# Nanobody variants against a Leptospira anti-anti-sigma factor

The target is an anti-anti-sigma factor, or possibly one domain of it, from an unclassified Leptospira.

Target sequence: MLVEFIQENDHLLISIMDDIMMDNSREFYIEFERIFVDERVSVKTLSLNFGEVRFMDSSGIGAIIKCTNKVKEEGINIIVFNLNKTLYSVFRLSGLQNILETLELDTFRERFPEFKPYLSKYND

Starting nanobody, numbered sequentially along the chain: QVQLVESGGGLVQVGGSLRLSCVVSGSSLIGPNMGWYRQAPGKRREMVADIITVGRIEYAGSVKGRFTISRDNAKKTSYLQMNNVKPEDTGVYYCRLKFLNEYWGQGTQVTVSS

The predicted pose of the binder on its target:
Amino acid sequence: MLVEFIQENDHLLISIMDDIMMDNSREFYIEFERIFVDERVSVKTLSLNFGEVRFMDSSGIGAIIKCTNKVKEEGINIIVFNLNKTLYSVFRLSGLQNILETLELDTFRERFPEFKPYLSKYND
Amino acid sequence: QVQLVESGGGLVQVGGSLRLSCVVSGSSLIGPNMGWYRQAPGKRREMVADIITVGRIEYAGSVKGRFTISRDNAKKTSYLQMNNVKPEDTGVYYCRLKFLNEYWGQGTQVTVSS
Repeated sequence: MLVEFIQENDHLLISIMDDIMMDNSREFYIEFERIFVDERVSVKTLSLNFGEVRFMDSSGIGAIIKCTNKVKEEGINIIVFNLNKTLYSVFRLSGLQNILETLELDTFRERFPEFKPYLSKYND
Repeated sequence: QVQLVESGGGLVQVGGSLRLSCVVSGSSLIGPNMGWYRQAPGKRREMVADIITVGRIEYAGSVKGRFTISRDNAKKTSYLQMNNVKPEDTGVYYCRLKFLNEYWGQGTQVTVSS
């Protein structure tokens, strides 16, 4: 599975479990879309965890833009967190940080402590 | 802390039924993969049943048609219904939850007697 998810109250956390590249960007989109279609989720906030993502190509960036635009059209607030240095640069150059709120891991955990137990993989 | 506690194991006669329960504390069941694994003496731990994200369910071939996995999100509980048990089903049964990390219970013993 390219995505894993867990929901606390009206806050959906999706973890992206691999790089998003041309060879899997369609599968990523399908898996992402199924979370919203099949699970009939009442969501006000979506958070995307990039902690397992090392790199994305232009197809991966396109898939993220497509998914997040669809979610924003439904009035859902979107947060991105846990970007590595390479991905942070990709987000800046693609303009994604102008339309998506980006948080450091520690800031995310402080704001949303209900997710702390699930993010222990990233503890020192 | 995410903690998983199995219960419902014990002695069951061949052809009988048993229901295992796994209560999850400190975790939501909306989304995570949930599964049951087992380990017979001298063997490796093997998958028995797994609920994959987006509702797909997978079974080991040896239990398909006899065992059923389910979950109750309100009770934060996963179930394994074991029907028509065989001697080969004897072992320690472990509950597993997967979201980023793997979380395991301590296990519950199932012993199938003739």

All structures and binding outcomes here are computed, and none has been measured.

## p.Phe99Leu

Phe99 in the nanobody's CDR3 packs against target Glu4, Phe5, Ile6, Leu13, Ser15 and Tyr118. With leucine, the modelled interaction gets much weaker, and no reliable binding arrangement emerges. Leucine is hydrophobic too, but probably cannot fill this largely strand-built site as a broad aromatic ring does.

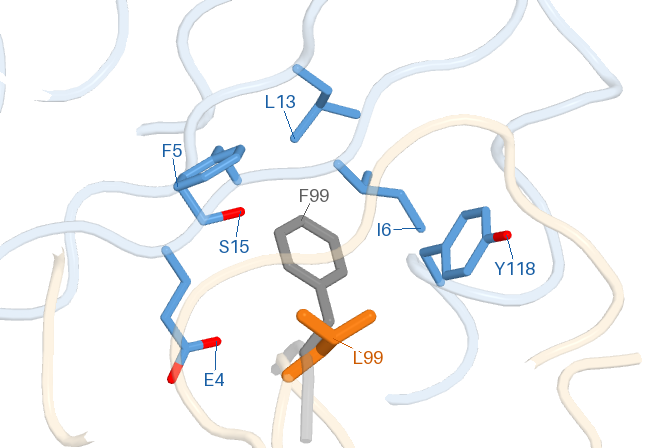
p.Phe99Leu near target Phe5, Ile6, Leu13 and Tyr118, with the old side chain gray, the new one orange and target residues blue. Throughout, dashed lines are the polar contacts of just the one model drawn; a bond that most other predictions lack is treated as absent in the text.

## p.Leu100Tyr

CDR3 Leu100 hydrogen-bonds through its backbone to target Glu4 and rests against Ser15, Met17, Glu52 and Tyr122. Tyrosine here is predicted to impair binding severely. The complex becomes too uncertain to assign contacts, but the larger, rigid ring may not fit.

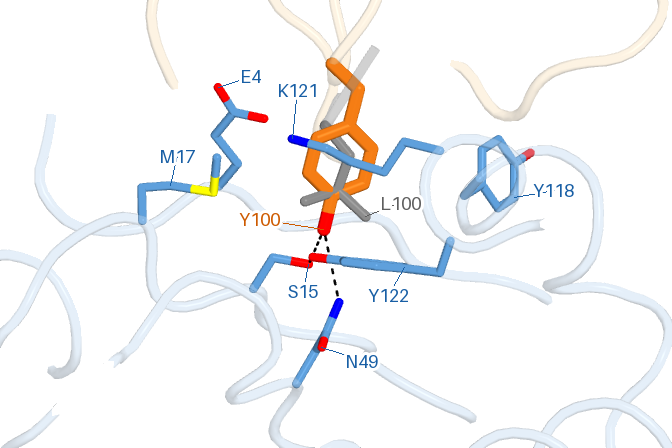
p.Leu100Tyr near target Ser15, Met17 and Tyr122.

## p.Leu100Lys

Lysine replaces the same leucine, which lies against target Met17 and Glu52. Predicted affinity decreases sharply, again without a dependable model of the complex. Despite the nearby glutamate, a flexible, charged chain appears a poor substitute for compact hydrophobic packing.

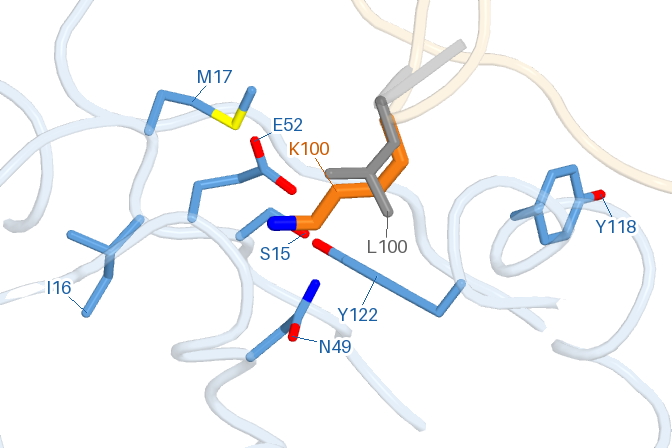
p.Leu100Lys, laid onto the earlier design's pose, near target Met17, Glu52 and Tyr122.

## p.Asn101Pro

Asn101 in CDR3 hydrogen-bonds to target Ser120 and touches Lys121. Proline is expected to hurt greatly, and the nanobody's placement becomes uncertain. Proline lacks the polar side chain and also restricts the backbone, so either effect could be responsible.

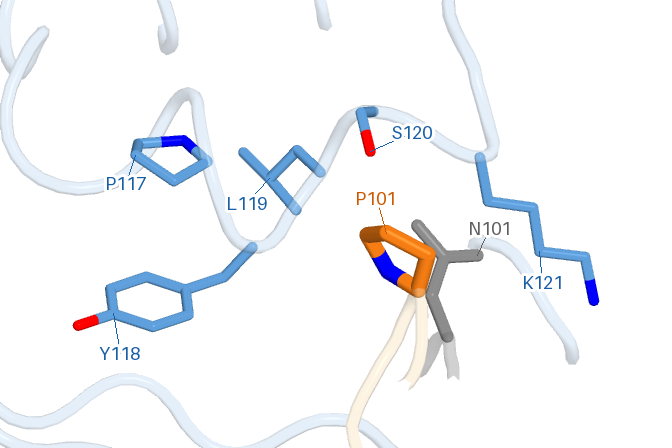
p.Asn101Pro near target Ser120 and Lys121.

## p.Leu29Val

Leu29 in CDR1 has no consistent contact with the target. With valine, predicted affinity increases, and this variant replaces the starting nanobody as the best design so far.

Val29 packs against target Ile6 and Tyr118, suggesting that the shorter hydrophobic side chain lets the loop settle differently. Nanobody Pro32 moves from target Ile6 to Phe5, and Val54 gains target Phe5 and Asp38. Meanwhile, nanobody Ser27 stops packing against target Tyr118, and Ser28 loses its hydrogen bond to the target's Gln7 backbone.

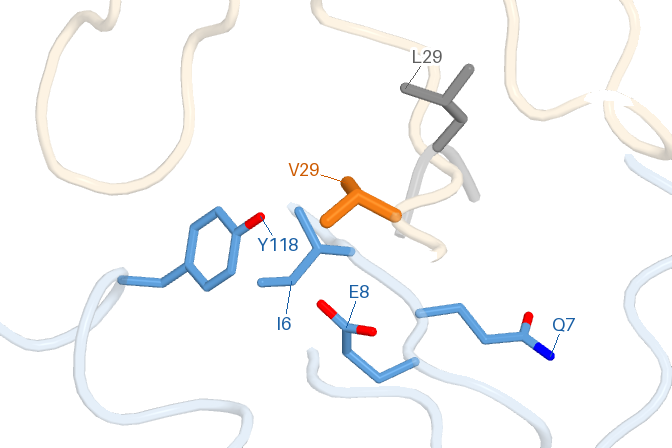
p.Leu29Val near target Ile6 and Tyr118, with the old binder laid onto the new pose.

## p.Val54Arg

Val54 in CDR2 contacts target Phe5 and the helix residues Arg34, Ile35, Asp38 and Glu39. Arginine is expected to reduce affinity and is not kept. It only grazes target Asp38 and Glu39, apparently giving up valine's packing without gaining a salt bridge.

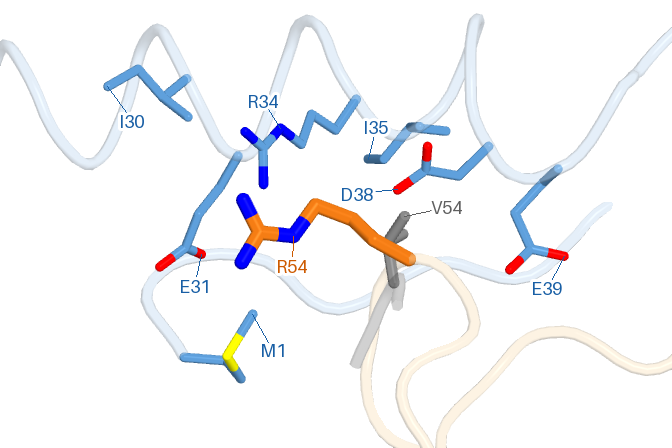
p.Val54Arg near target Arg34, Ile35, Asp38 and Glu39.

## p.Ser28Thr

The backbone of CDR1 Ser28 hydrogen-bonds to target Glu8. Threonine leaves predicted affinity essentially unchanged, so serine stays. Thr28 instead touches target Asn9 and hydrogen-bonds to its backbone, which looks like an even exchange between small polar residues.

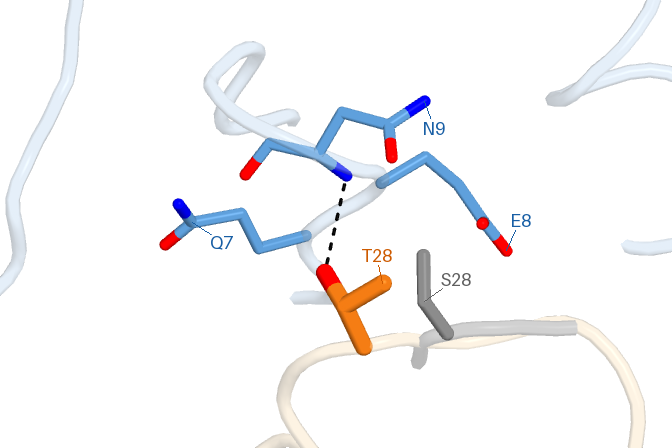
p.Ser28Thr near target Gln7, Glu8 and Asn9.

## p.Lys98Tyr

Lys98 in CDR3 forms a salt bridge with target Glu4. The modelled interaction gets weaker with tyrosine, and lysine is retained. The ring still lies against the glutamate, but contact alone probably cannot replace the charge pairing.

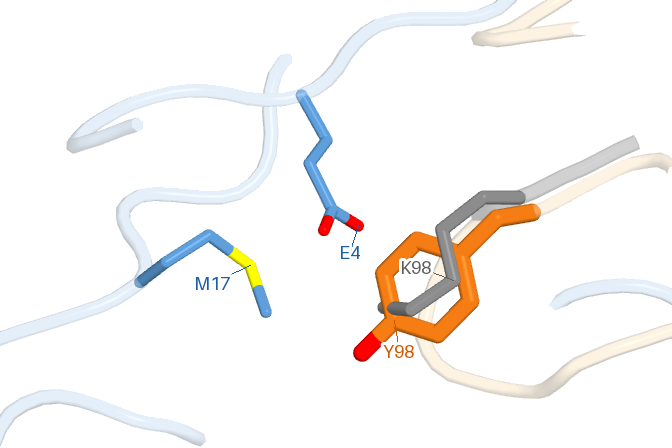
p.Lys98Tyr near target Glu4 and Met17.

## p.Tyr103Ala

Tyr103 in CDR3 hydrogen-bonds to the backbone of target Pro117 and packs against Tyr118. Shortening it to alanine is predicted to impair binding. Ala103 makes no lasting contact, and losing both ring and hydroxyl likely explains the cost. Elsewhere, nanobody Leu100 gains target Leu119, while Val54 loses target Glu39.

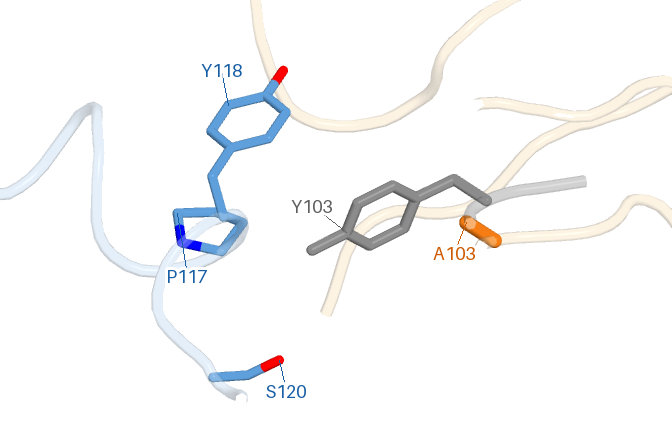
p.Tyr103Ala near target Pro117, Tyr118 and Ser120.

## p.Leu97Tyr

Leu97 in CDR3 only brushes target Tyr118. With tyrosine in its place, predicted affinity decreases steeply, and no trustworthy complex is obtained. So faint a contact does not explain the loss, although the extra bulk might disturb CDR3 itself.

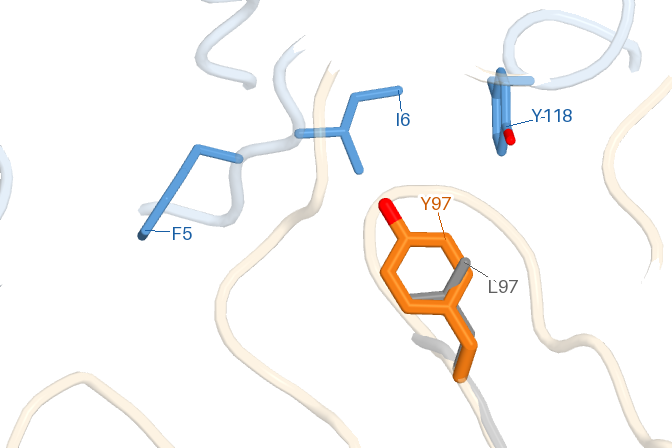
p.Leu97Tyr, laid onto the earlier design's pose, near target Phe5, Ile6 and Tyr118.

## p.Ser27Tyr

Ser27 in CDR1 makes only marginal contact with target Glu8. Tyrosine is expected to reduce affinity substantially. Tyr27 does pack against target Ile6 and Tyr118, while the nanobody's framework Val2 loses target Pro117. The ring may compete for the surface that nanobody Val29 covers, so new contacts need not be a net gain.

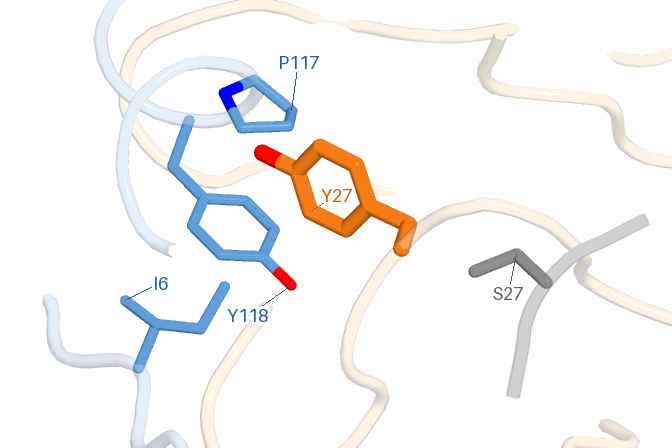
p.Ser27Tyr near target Ile6, Pro117 and Tyr118, with the old binder laid onto the new pose.

## p.Val29Asn

The nanobody's Val29 sits against target Ile6 and Tyr118. Asparagine is expected to hurt, so valine remains. Asn29 instead touches target Gln7 and hydrogen-bonds to the Asn9 backbone. Together with the original leucine, this suggests that the position suits a side chain that is both small and hydrophobic.

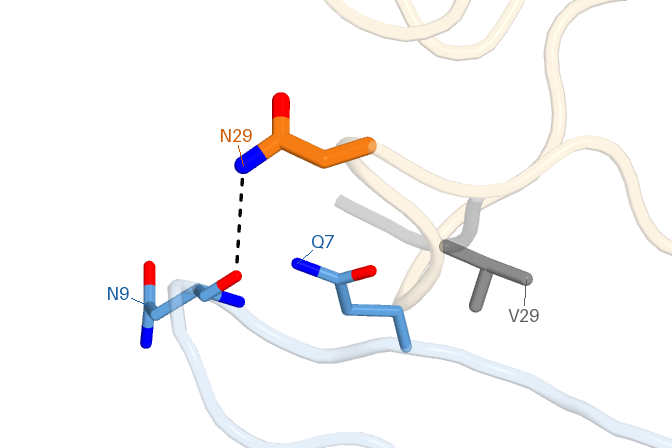
p.Val29Asn near target Gln7 and Asn9, with the old binder laid onto the new pose.

## p.Phe99Leu in the Val29 background

Leucine again replaces CDR3 Phe99, which still contacts target Glu4, Phe5, Ile6, Leu13, Ser15 and Tyr118. The modelled interaction gets far weaker, with no credible placement of the nanobody. The need for the ring seems to persist after the CDR1 change.

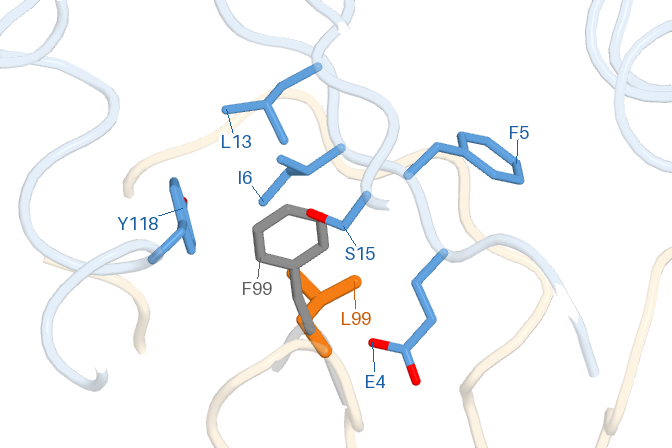
p.Phe99Leu near target Phe5, Ile6, Leu13 and Tyr118.

## p.Pro32Ala

Pro32 in CDR1 rests against target Phe5. Alanine is predicted to improve binding and joins Val29 in the best design so far. Ala32 keeps that contact and adds a backbone-to-backbone hydrogen bond with the same residue. Unlike proline, alanine has a backbone NH and more freedom to bend, which may help CDR1 pair with the target strand.

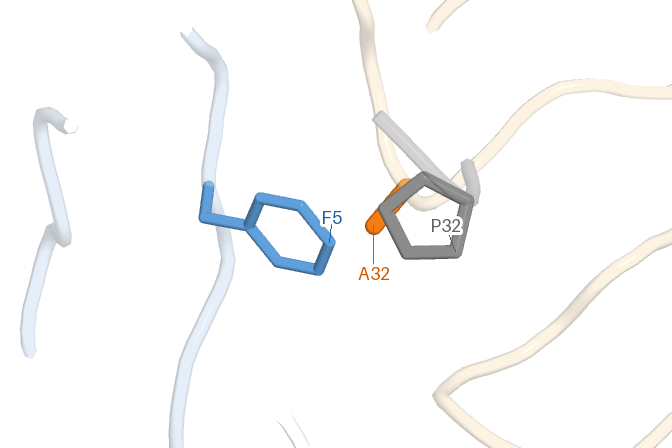
p.Pro32Ala near target Phe5.

## p.Ser28Phe

Nanobody Ser28 now hydrogen-bonds to target Asn9 and, through its backbone, to Glu8. Predicted affinity decreases with phenylalanine, which is not adopted. Phe28 loses these bonds and merely skims target Gln7, Glu8 and Asn9. This polar patch seems to accept serine or threonine but offer little to an aromatic ring.

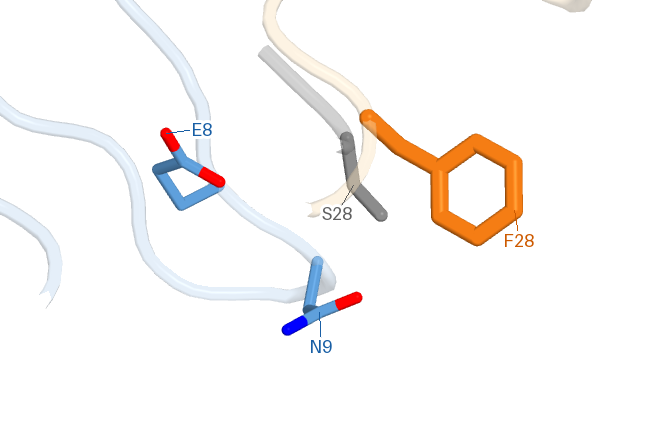
p.Ser28Phe near target Glu8 and Asn9.

## p.Leu100Pro

CDR3 Leu100 retains its backbone hydrogen bond to target Glu4 and its packing against Ser15, Met17, Glu52 and Tyr122. Proline is predicted to impair binding strongly, leaving the complex unresolved. Like tyrosine and lysine, it probably cannot reproduce leucine's fit, and it also removes the backbone NH.

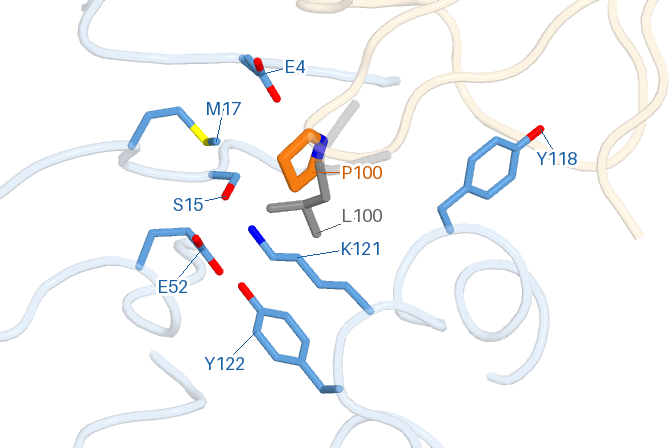
p.Leu100Pro, laid onto the earlier design's pose, near target Glu4, Met17 and Tyr122.

## p.Asn33Thr

Asn33 in CDR1 lightly touches target Met1, Glu4 and Phe5. With threonine, the modelled interaction gets stronger, and the mutation is carried forward with Val29 and Ala32.

Thr33 itself hardly reaches target Phe5, so the benefit is probably indirect, through a shift in CDR2. There, Thr53 leaves target Met1, packs against Phe5 and Ile35, and hydrogen-bonds to Asp38. Nanobody Val54 releases target Arg34 and Ile35.

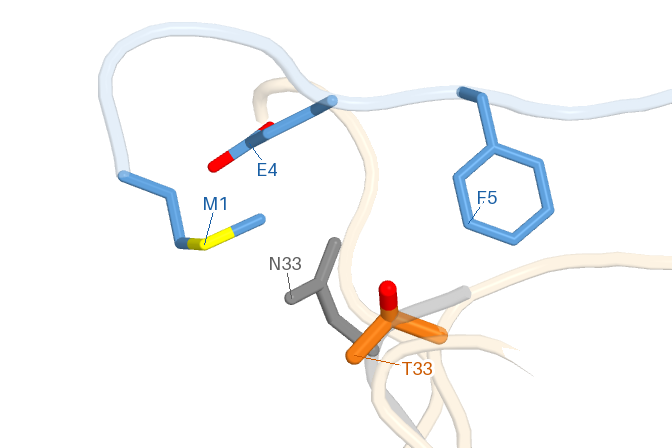
p.Asn33Thr near target Met1, Glu4 and Phe5.

## p.Val54Arg in the Val29, Ala32, Thr33 background

CDR2 Val54 now packs against target Asp38 and Glu39, with a backbone hydrogen bond to the latter. Arginine makes no appreciable difference to predicted affinity, and valine stays.

Arg54 keeps the hydrogen bond and forms a salt bridge with target Glu39, while nanobody Thr53 loses contact with that residue. Compared with the earlier background, arginine has less packing to replace and finds a charged partner, which may explain why it is now tolerated.

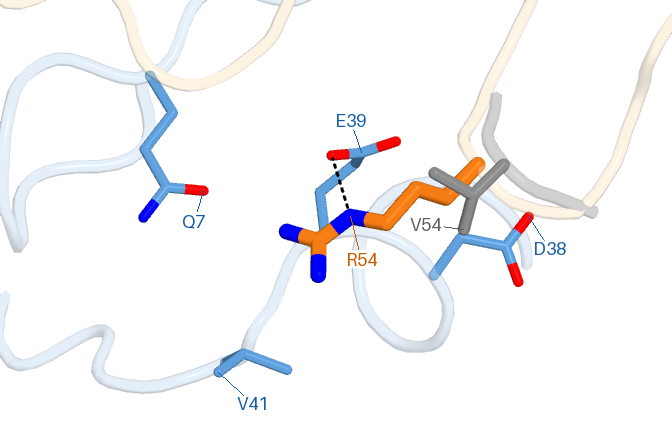
p.Val54Arg near target Asp38 and Glu39.

## The best design overall

The best design combines p.Leu29Val, p.Pro32Ala and p.Asn33Thr, all in CDR1. Its interface is confidently modelled, and its predicted affinity is far higher than that of the starting nanobody.

Final sequence: QVQLVESGGGLVQVGGSLRLSCVVSGSSVIGATMGWYRQAPGKRREMVADIITVGRIEYAGSVKGRFTISRDNAKKTSYLQMNNVKPEDTGVYYCRLKFLNEYWGQGTQVTVSS

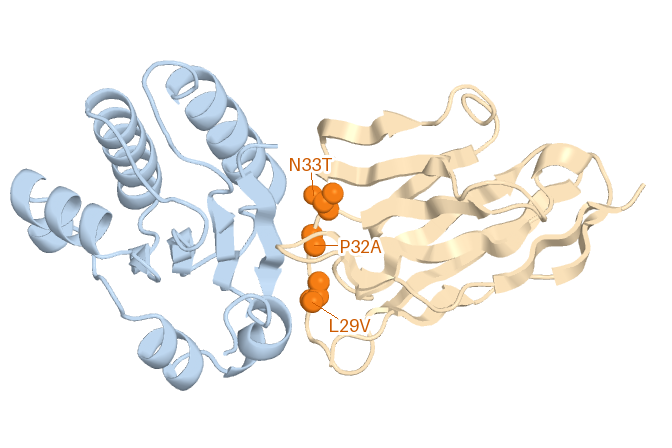
The whole final complex, with the target pale blue, the binder pale orange and side chains that differ from the start as orange spheres.

## What the target wants from a binder

The predictions favor an intact CDR3 anchor: aromatic Phe99 over the target's Ile6 and Leu13, and branched, hydrophobic Leu100 against its Met17 and Tyr122. Around these, they favor a positive Lys98 for target Glu4, a polar Asn101 for target Ser120, and the ring and hydroxyl of Tyr103 for target Pro117 and Tyr118.

In CDR1, the models prefer small side chains: serine at 27, serine or threonine at 28, valine at 29, alanine at 32 and threonine at 33. Val29 covers target Ile6 and Tyr118, while the backbones of nanobody Ile30 and Gly31 pair with target Gln7. In the final model, Ala32 touches target Ile6 and no longer bonds to Phe5, so its advantage may lie in loop shape.

At the target's acidic Asp38 and Glu39, the final model places CDR2 Thr53 and Val54, plus a salt bridge from framework Arg71. Arginine at 54 is at best neutral for predicted affinity.

The predictions argue against bulky rings at nanobody positions 27, 28, 97 and 100, and against proline at 32, 100 and 101. They also disfavor shrinking Phe99 or Tyr103, removing the charge at 98, or placing lysine at 100 or asparagine at 29.